# An antibody Fv against an AsnC/Lrp ligand-binding domain

The binder covers a surface of helices, strands and loops on its target, a transcription regulator AsnC/Lrp ligand binding domain-containing protein. The helices present lysines, the strands mix hydrophobic and charged side chains, and the loops offer prolines and exposed backbone.

Target sequence: MPVLAFIFIECTVGKAKDVAKKIAKISGVRISHAVTGAYDTIALIEAPDVNALGTTVVSKIQAVPGVLRTSTNVVVE

Starting design: VH: QVQLVESGGGVVRPGRSLRLSCAASGFTFSDYEMNWVRQAPGKGLEWVAYIGLDGSFLYYRDSVKGRFTISRDDSKNTLYLQMNSLRTEDTAVYYCARVLRYDERLETPGRAMDVWGLGTTVTVSS VL: DIVMTQSPLSLSVTPGEPASISCRSSQSVLLLGIVNDLDWYLQKPGHSPQLLIYLGSNRFSGVPDRFSGSGSGTEYTLKISRVEAEDVGVYYCMQDYRTPPTFGQGTKLEIK

Modelled complex:
Amino acid sequence: MPVLAFIFIECTVGKAKDVAKKIAKISGVRISHAVTGAYDTIALIEAPDVNALGTTVVSKIQAVPGVLRTSTNVVVE
Amino acid sequence: QVQLVESGGGVVRPGRSLRLSCAASGFTFSDYEMNWVRQAPGKGLEWVAYIGLDGSFLYYRDSVKGRFTISRDDSKNTLYLQMNSLRTEDTAVYYCARVLRYDERLETPGRAMDVWGLGTTVTVSS
Amino acid sequence: DIVMTQSPLSLSVTPGEPASISCRSSQSVLLLGIVNDLDWYLQKPGHSPQLLIYLGSNRFSGVPDRFSGSGSGTEYTLKISRVEAEDVGVYYCMQDYRTPPTFGQGTKLEIK
Repeated sequence: MPVLAFIFIECTVGKAKDVAKKIAKISGVRISHAVTGAYDTIALIEAPDVNALGTTVVSKIQAVPGVLRTSTNVVVE
Repeated sequence: QVQLVESGGGVVRPGRSLRLSCAASGFTFSDYEMNWVRQAPGKGLEWVAYIGLDGSFLYYRDSVKGRFTISRDDSKNTLYLQMNSLRTEDTAVYYCARVLRYDERLETPGRAMDVWGLGTTVTVSS
Repeated sequence: DIVMTQSPLSLSVTPGEPASISCRSSQSVLLLGIVNDLDWYLQKPGHSPQLLIYLGSNRFSGVPDRFSGSGSGTEYTLKISRVEAEDVGVYYCMQDYRTPPTFGQGTKLEIK
């Protein structure tokens, strides 16, 4: 069963758009935008299962230059 | 010239196996997610399977799950579909298709299929 | 599975006249109120499918501007402002909002 998650991302100053663009190219990413508010970038990602979510997509997002912290929020409905 | 060419189709009895190949040329194959899509004689299009970059994400339609395996060899620019336990309802033309992952103009991810192969025919009959 | 229903299933058009094809989904395919996960393909006789419109309304490279896509949520339309002989074939809509991706049953366009 595919799993959806919102990833809330804190970025280094001035990097939110760059980070959003790089994240958008990662397999499984459905949406990626720089935003205002408490976080700098928000992504929606889809993975085949929870294990793939963490080990493949979230890890690749965290490796993008300019990403400081991520908060993974799995969609329950 | 961007091109996808399928091979490996044929006529087989139910319960047998076939392996389809899809040879990619004219683009950096490892940068693209891929699909298999099939079309039964006189019928519409039906998605079969998907594979992500580096082979990490795999999705299958329910009717082939457990019987078909999608895979890729990026060093050979080739996509594969291993089809085991074939049934008569698997009879179709099989296309491989390249995913238009990211549109630089819209700066948005997508999953439309912008390049399709020529198709290879699989016939499963007793 | 999301069922995609096309209307009409067949149409015959005089060259130079407009054509309109409807695609209705059994549930919304508008992701987060932002992204229309709906694409249009054309399969010309004897050929593989080709992409026309992606993400609801975006014309793929090389597709003539007489083709346009519109709609949102559950109802989408492909329009051809002036049909030409080369437009003959079967048109398919496809959603990729939820796995499995699904196609409409196809609309055959012919020249009168």

Numbering is sequential along each chain rather than by antibody convention. All structures here are computational predictions, and each outcome comes from evaluating the modelled interface, not from measurement. Each round modifies the incumbent, the best design so far.

## Around the target's S27 loop

Round 1 combines heavy-chain L53F with light-chain Y97R, and predicted affinity decreases. In CDR-H2, F53 keeps the backbone hydrogen bond to target S27 and adds packing against K25, I26 and S27. However, CDR-L3 position 97 loses its backbone bond to target R30, and heavy-chain E33 loses its bond to S27. These losses may outweigh the new packing.

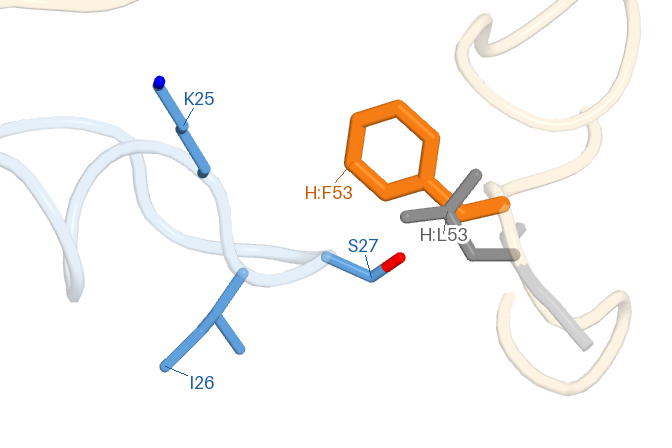
Heavy-chain L53F beside target K25, I26 and S27, with the old side chain gray, the new one orange and target residues blue. In every panel, a dashed line is a polar contact in that particular model; the text goes by what most predictions agree on, which may be fewer bonds.

Round 2 tries heavy-chain E33L in CDR-H1, and the variant is predicted to bind more weakly. Glutamate hydrogen-bonds to target S27, which leucine's side chain cannot do, suggesting that this serine needs a polar partner.

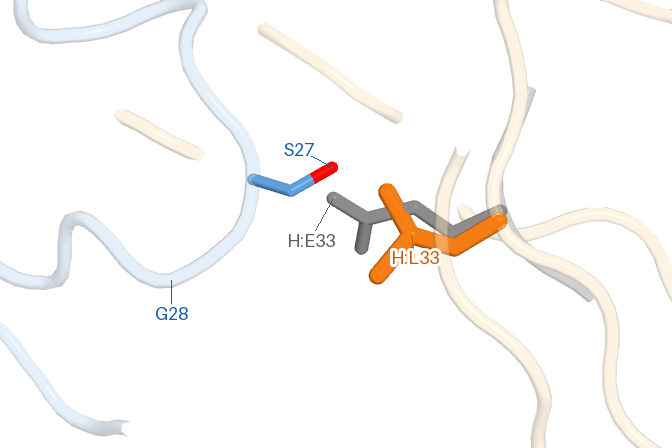
Heavy-chain E33L near target S27 and G28.

## CDR-H2 and the R30 strand

Round 3 joins heavy-chain F57S/R111D with light-chain D96W, and the design is far less likely to bind, by the model. In the incumbent, F57 rests on a target patch including A47, P48 and V57, R111 in CDR-H3 pairs with target E46, and D96 bonds through its backbone to target R30. The variant cannot be placed reliably, but losing the ring and putting an acid near E46 are plausible costs.

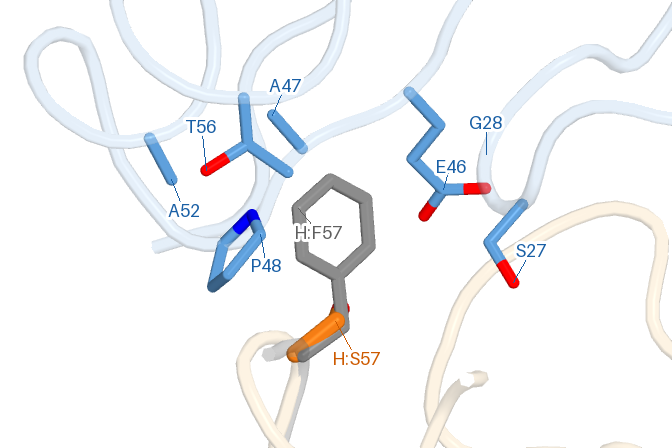
Heavy-chain F57S laid onto the earlier pose, with target residues including A47, P48 and T56.

In round 4, heavy-chain Y50D with light-chain V35I leaves predicted affinity about level. Y50 only grazes target S27, so there is little contact to lose. The larger I35 in CDR-L1 packs against target I31, without net benefit for the pair. The incumbent stays.

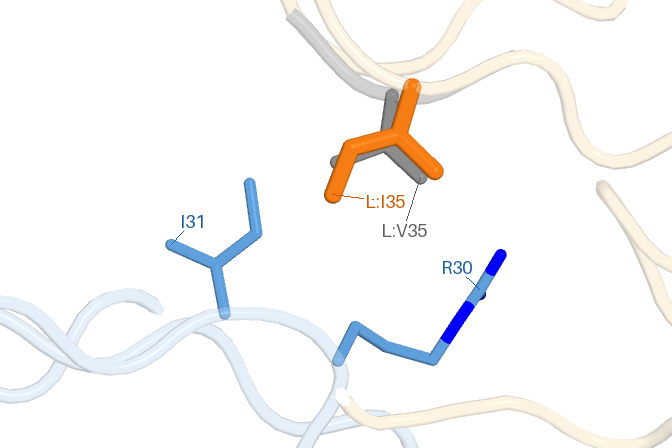
Light-chain V35I beside target R30 and I31.

Round 5 makes heavy-chain D54Y/F57V/Y59S, and the modelled interface deteriorates sharply. The replacements remove the acid that pairs with target K60 and the aromatic rings that cover target P48. No dependable pose emerges, and their separate costs are unknown.

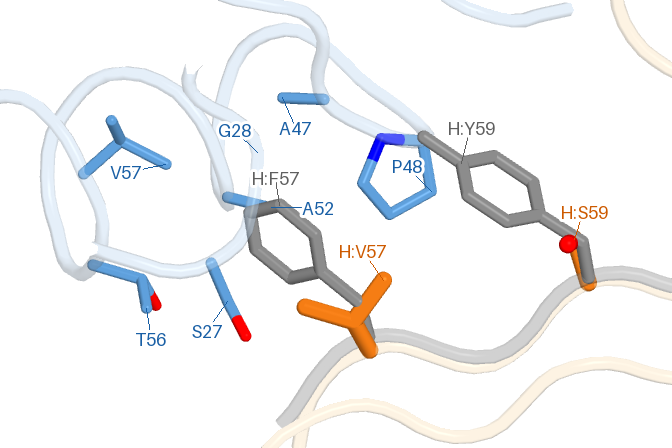
Heavy-chain F57V/Y59S laid onto the earlier pose, with target residues including A47, P48 and V57.

Round 6 introduces heavy-chain G52A, and predicted affinity increases greatly. Both residues only brush target S27, while heavy-chain F57 shifts toward S27 and away from target G28, A47 and T56. The contacts do not explain the gain. Alanine restricts the backbone more than glycine and may steady CDR-H2. This variant becomes the incumbent.

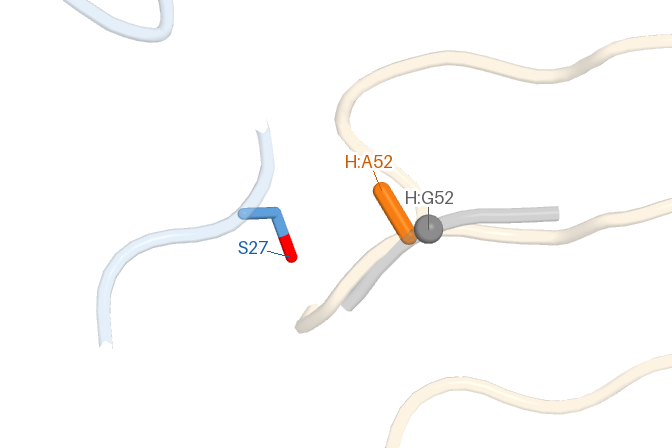
Heavy-chain G52A near target S27.

Round 7 tests light-chain D37S, with an essentially neutral predicted effect. The salt bridge from CDR-L1 to target R30 disappears. New hydrogen bonds may compensate, from heavy-chain Y59 to target E46 and from heavy-chain R101 to the target backbone at A24 and I26. The replacement is not kept.

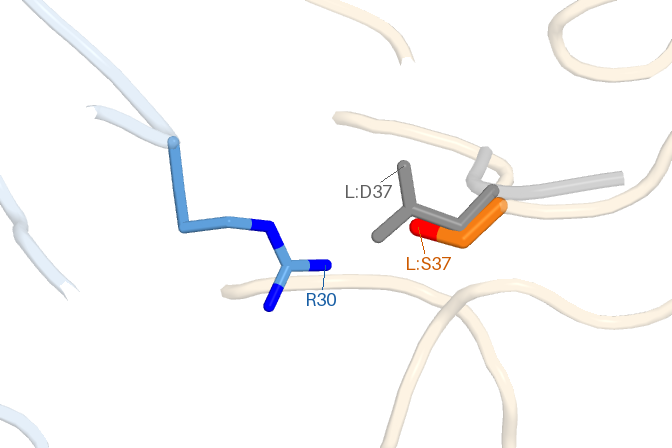
Light-chain D37S beside target R30.

Round 8 combines heavy-chain Y59T/R101I with light-chain D96G, and the predicted effect is strongly negative. In the incumbent, Y59 covers target P2 and P48, while R101 lies against target K25 and bonds to the V29 backbone. Shorter side chains may forfeit these contacts, and glycine may loosen CDR-L3 near target R30, but the new pose is too uncertain to tell.

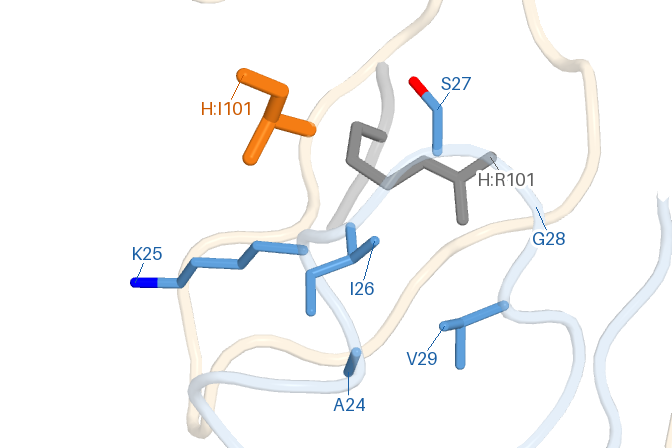
Heavy-chain R101I laid onto the earlier pose, beside target A24 through V29.

With heavy-chain L53Q in round 9, the modelled interface deteriorates. Leucine bonds to target S27 through its backbone, whereas glutamine bonds to both S27 and the target K25 backbone. The contacts alone do not explain the decline, though stripping water from a polar amide may cost more than its bonds repay.

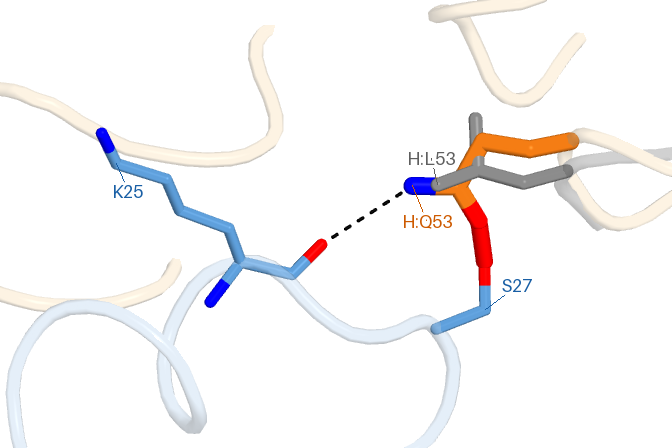
Heavy-chain L53Q beside target K25 and S27.

## The rim and the aromatic contacts

Round 10 brings together heavy-chain L58S/G110T and light-chain I34L, and the design is predicted to bind more tightly. Position 58 remains at the fringe of target P48, position 110 in CDR-H3 makes no lasting contact, and L34 just reaches target I31. The benefit may come indirectly from loop shape, and no single replacement can be credited. All three enter the incumbent.

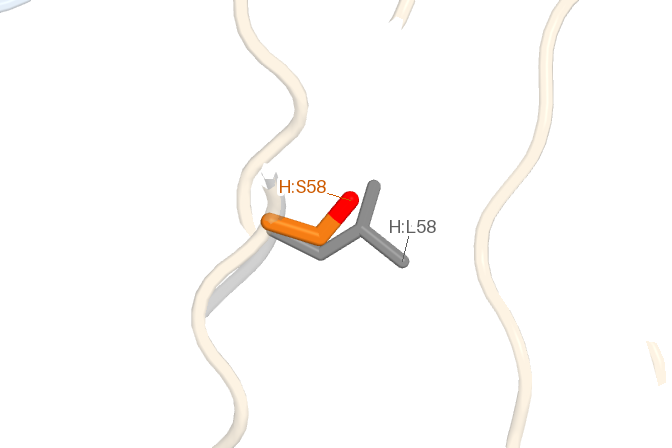
Heavy-chain L58S, with no target residue close enough to draw.

Round 11 tries heavy-chain Y50W/F57T/Y102F, and predicted affinity decreases steeply. W50 stays marginal, and F102 preserves the tyrosine's packing. T57 keeps target P48 but trades S27 for T56, while heavy-chain S56 and R101 lose packing against target T56 and K25, respectively. Loss of the F57 ring is a reasonable suspect, although it is not isolated.

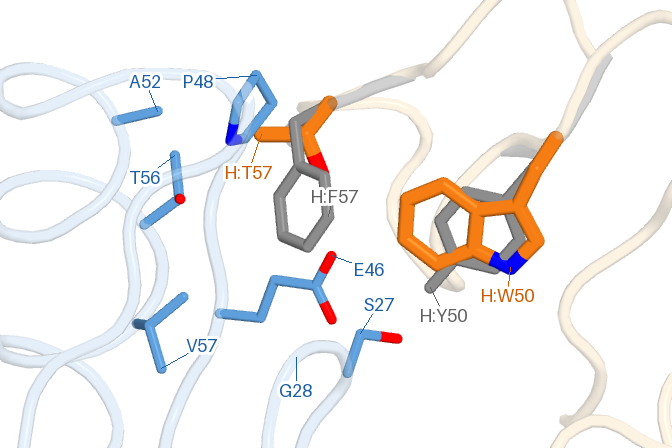
Heavy-chain Y50W/F57T, with target residues including S27, P48 and T56.

Heavy-chain Y59I/R101W, in round 12, makes the design less likely to bind, by the model. Isoleucine gives up most of the tyrosine's contact with target P2, A47 and P48. Tryptophan still meets target K25 but lacks arginine's bonds to the A24 and V29 backbone. A new bond from light-chain T99 to target E46 apparently falls short of compensating.

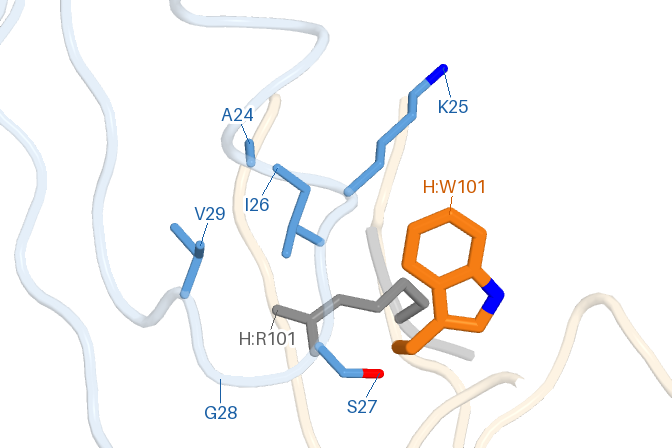
Heavy-chain R101W beside target A24 through V29.

## The helical lysines and the light-chain edge

Round 13 makes heavy-chain Y102E in CDR-H3, and predicted affinity hardly moves. Packing against target K21, A24 and K25 is lost, as is the salt bridge from heavy-chain E104 to K21. General attraction between the new acid and the lysines might offset this. The incumbent keeps Y102.

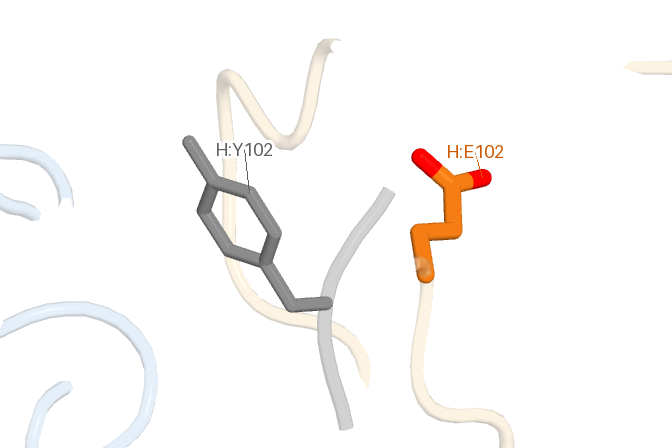
Heavy-chain Y102E, with the old binder laid onto the new pose and no target residue close enough to draw.

Round 14 pairs heavy-chain D54E with light-chain P101F, and the modelled interface improves. The longer acid retains the salt bridge to target K60, while F101 in CDR-L3, like the proline, has no stable target contact. Heavy-chain Y59 gains a bond to target E46, although heavy-chain R101 loses its bond to target V29 and E104 its bridge to target K21. Better reach or altered packing within the binder could be responsible. Both replacements are carried forward.

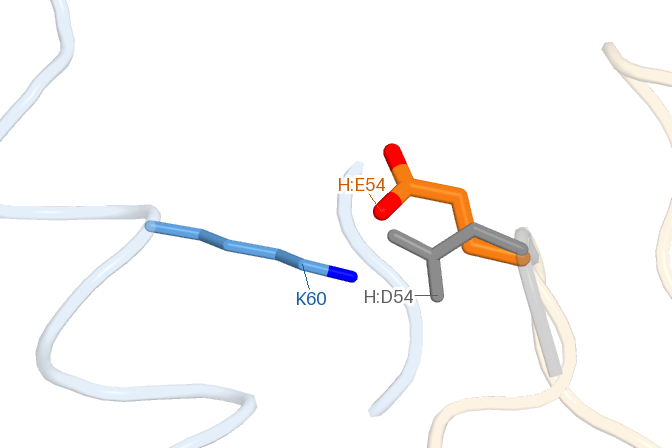
Heavy-chain D54E beside target K60.

In round 15, heavy-chain R101G/E107G with light-chain R98L has little predicted effect. G101 removes a positive charge near target K25, position 107 still skims target H33, and L98 packs against target P2. Heavy-chain E104 gains salt bridges to target K21 and K25, but heavy-chain T108 loses its bond to the target R30 backbone. Gains and losses seem to cancel, and the incumbent stands.

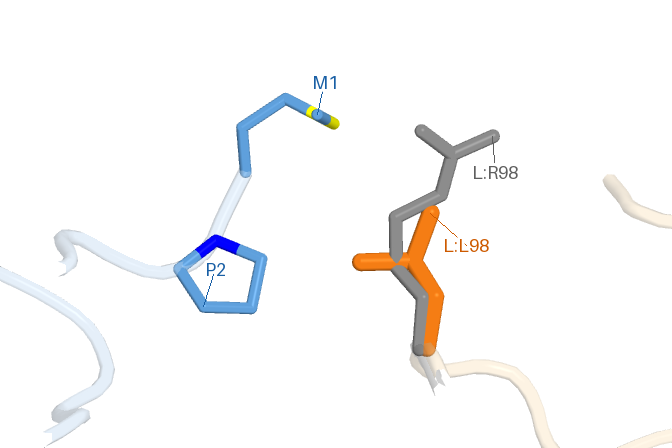
Light-chain R98L near target M1 and P2.

Round 16 tests light-chain V35P, and the predicted effect is negative. Valine's packing against target I31 disappears, along with the bond from heavy-chain T108 to target R30. Light-chain L34 moves onto I31 and heavy-chain E104 gains salt bridges, apparently not enough to compensate. Proline's rigid backbone may also distort CDR-L1.

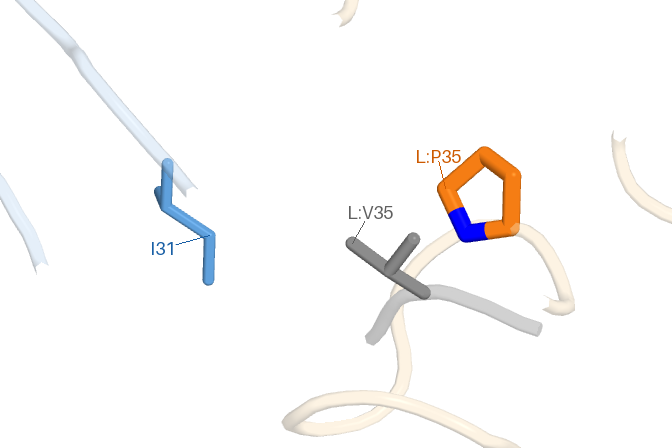
Light-chain V35P near target I31.

## The whole interface

The best design is the round 14 incumbent, carrying heavy-chain G52A/D54E/L58S/G110T and light-chain I34L/P101F. Its interface is modelled with confidence, and it is predicted to bind far more tightly than the start.

Final design: VH: QVQLVESGGGVVRPGRSLRLSCAASGFTFSDYEMNWVRQAPGKGLEWVAYIALEGSFSYYRDSVKGRFTISRDDSKNTLYLQMNSLRTEDTAVYYCARVLRYDERLETPTRAMDVWGLGTTVTVSS VL: DIVMTQSPLSLSVTPGEPASISCRSSQSVLLLGLVNDLDWYLQKPGHSPQLLIYLGSNRFSGVPDRFSGSGSGTEYTLKISRVEAEDVGVYYCMQDYRTPFTFGQGTKLEIK

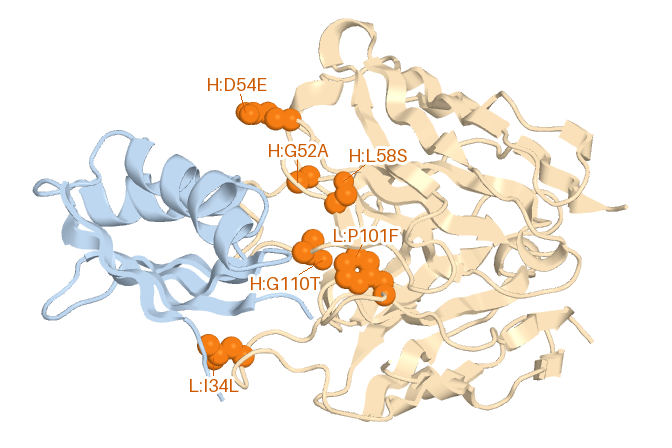
The final complex, with the target pale blue, the binder pale orange and side chains that differ from the start as orange spheres.

On the heavy chain, the predictions favor alanine at 52, a hydrogen-bonding partner for target S27 at 33, and leucine over glutamine at 53. Combined replacements also point to aromatic rings at 57 and 59 over target P48, and acid at 54 facing target K60. Heavy-chain R111 keeps its pairing with target E46, though it is never tested alone.

On the light chain, the predictions favor valine or a similar branched hydrophobic residue at 35. Light-chain L31 and L32, never varied, cover the hydrophobic patch around target I31 and L44. Light-chain D37 and heavy-chain Y102 appear more dispensable than their contacts suggest.

The predictions argue against shrinking the CDR-H2 aromatics at 57 and 59, putting leucine at heavy-chain 33, or placing proline at light-chain 35.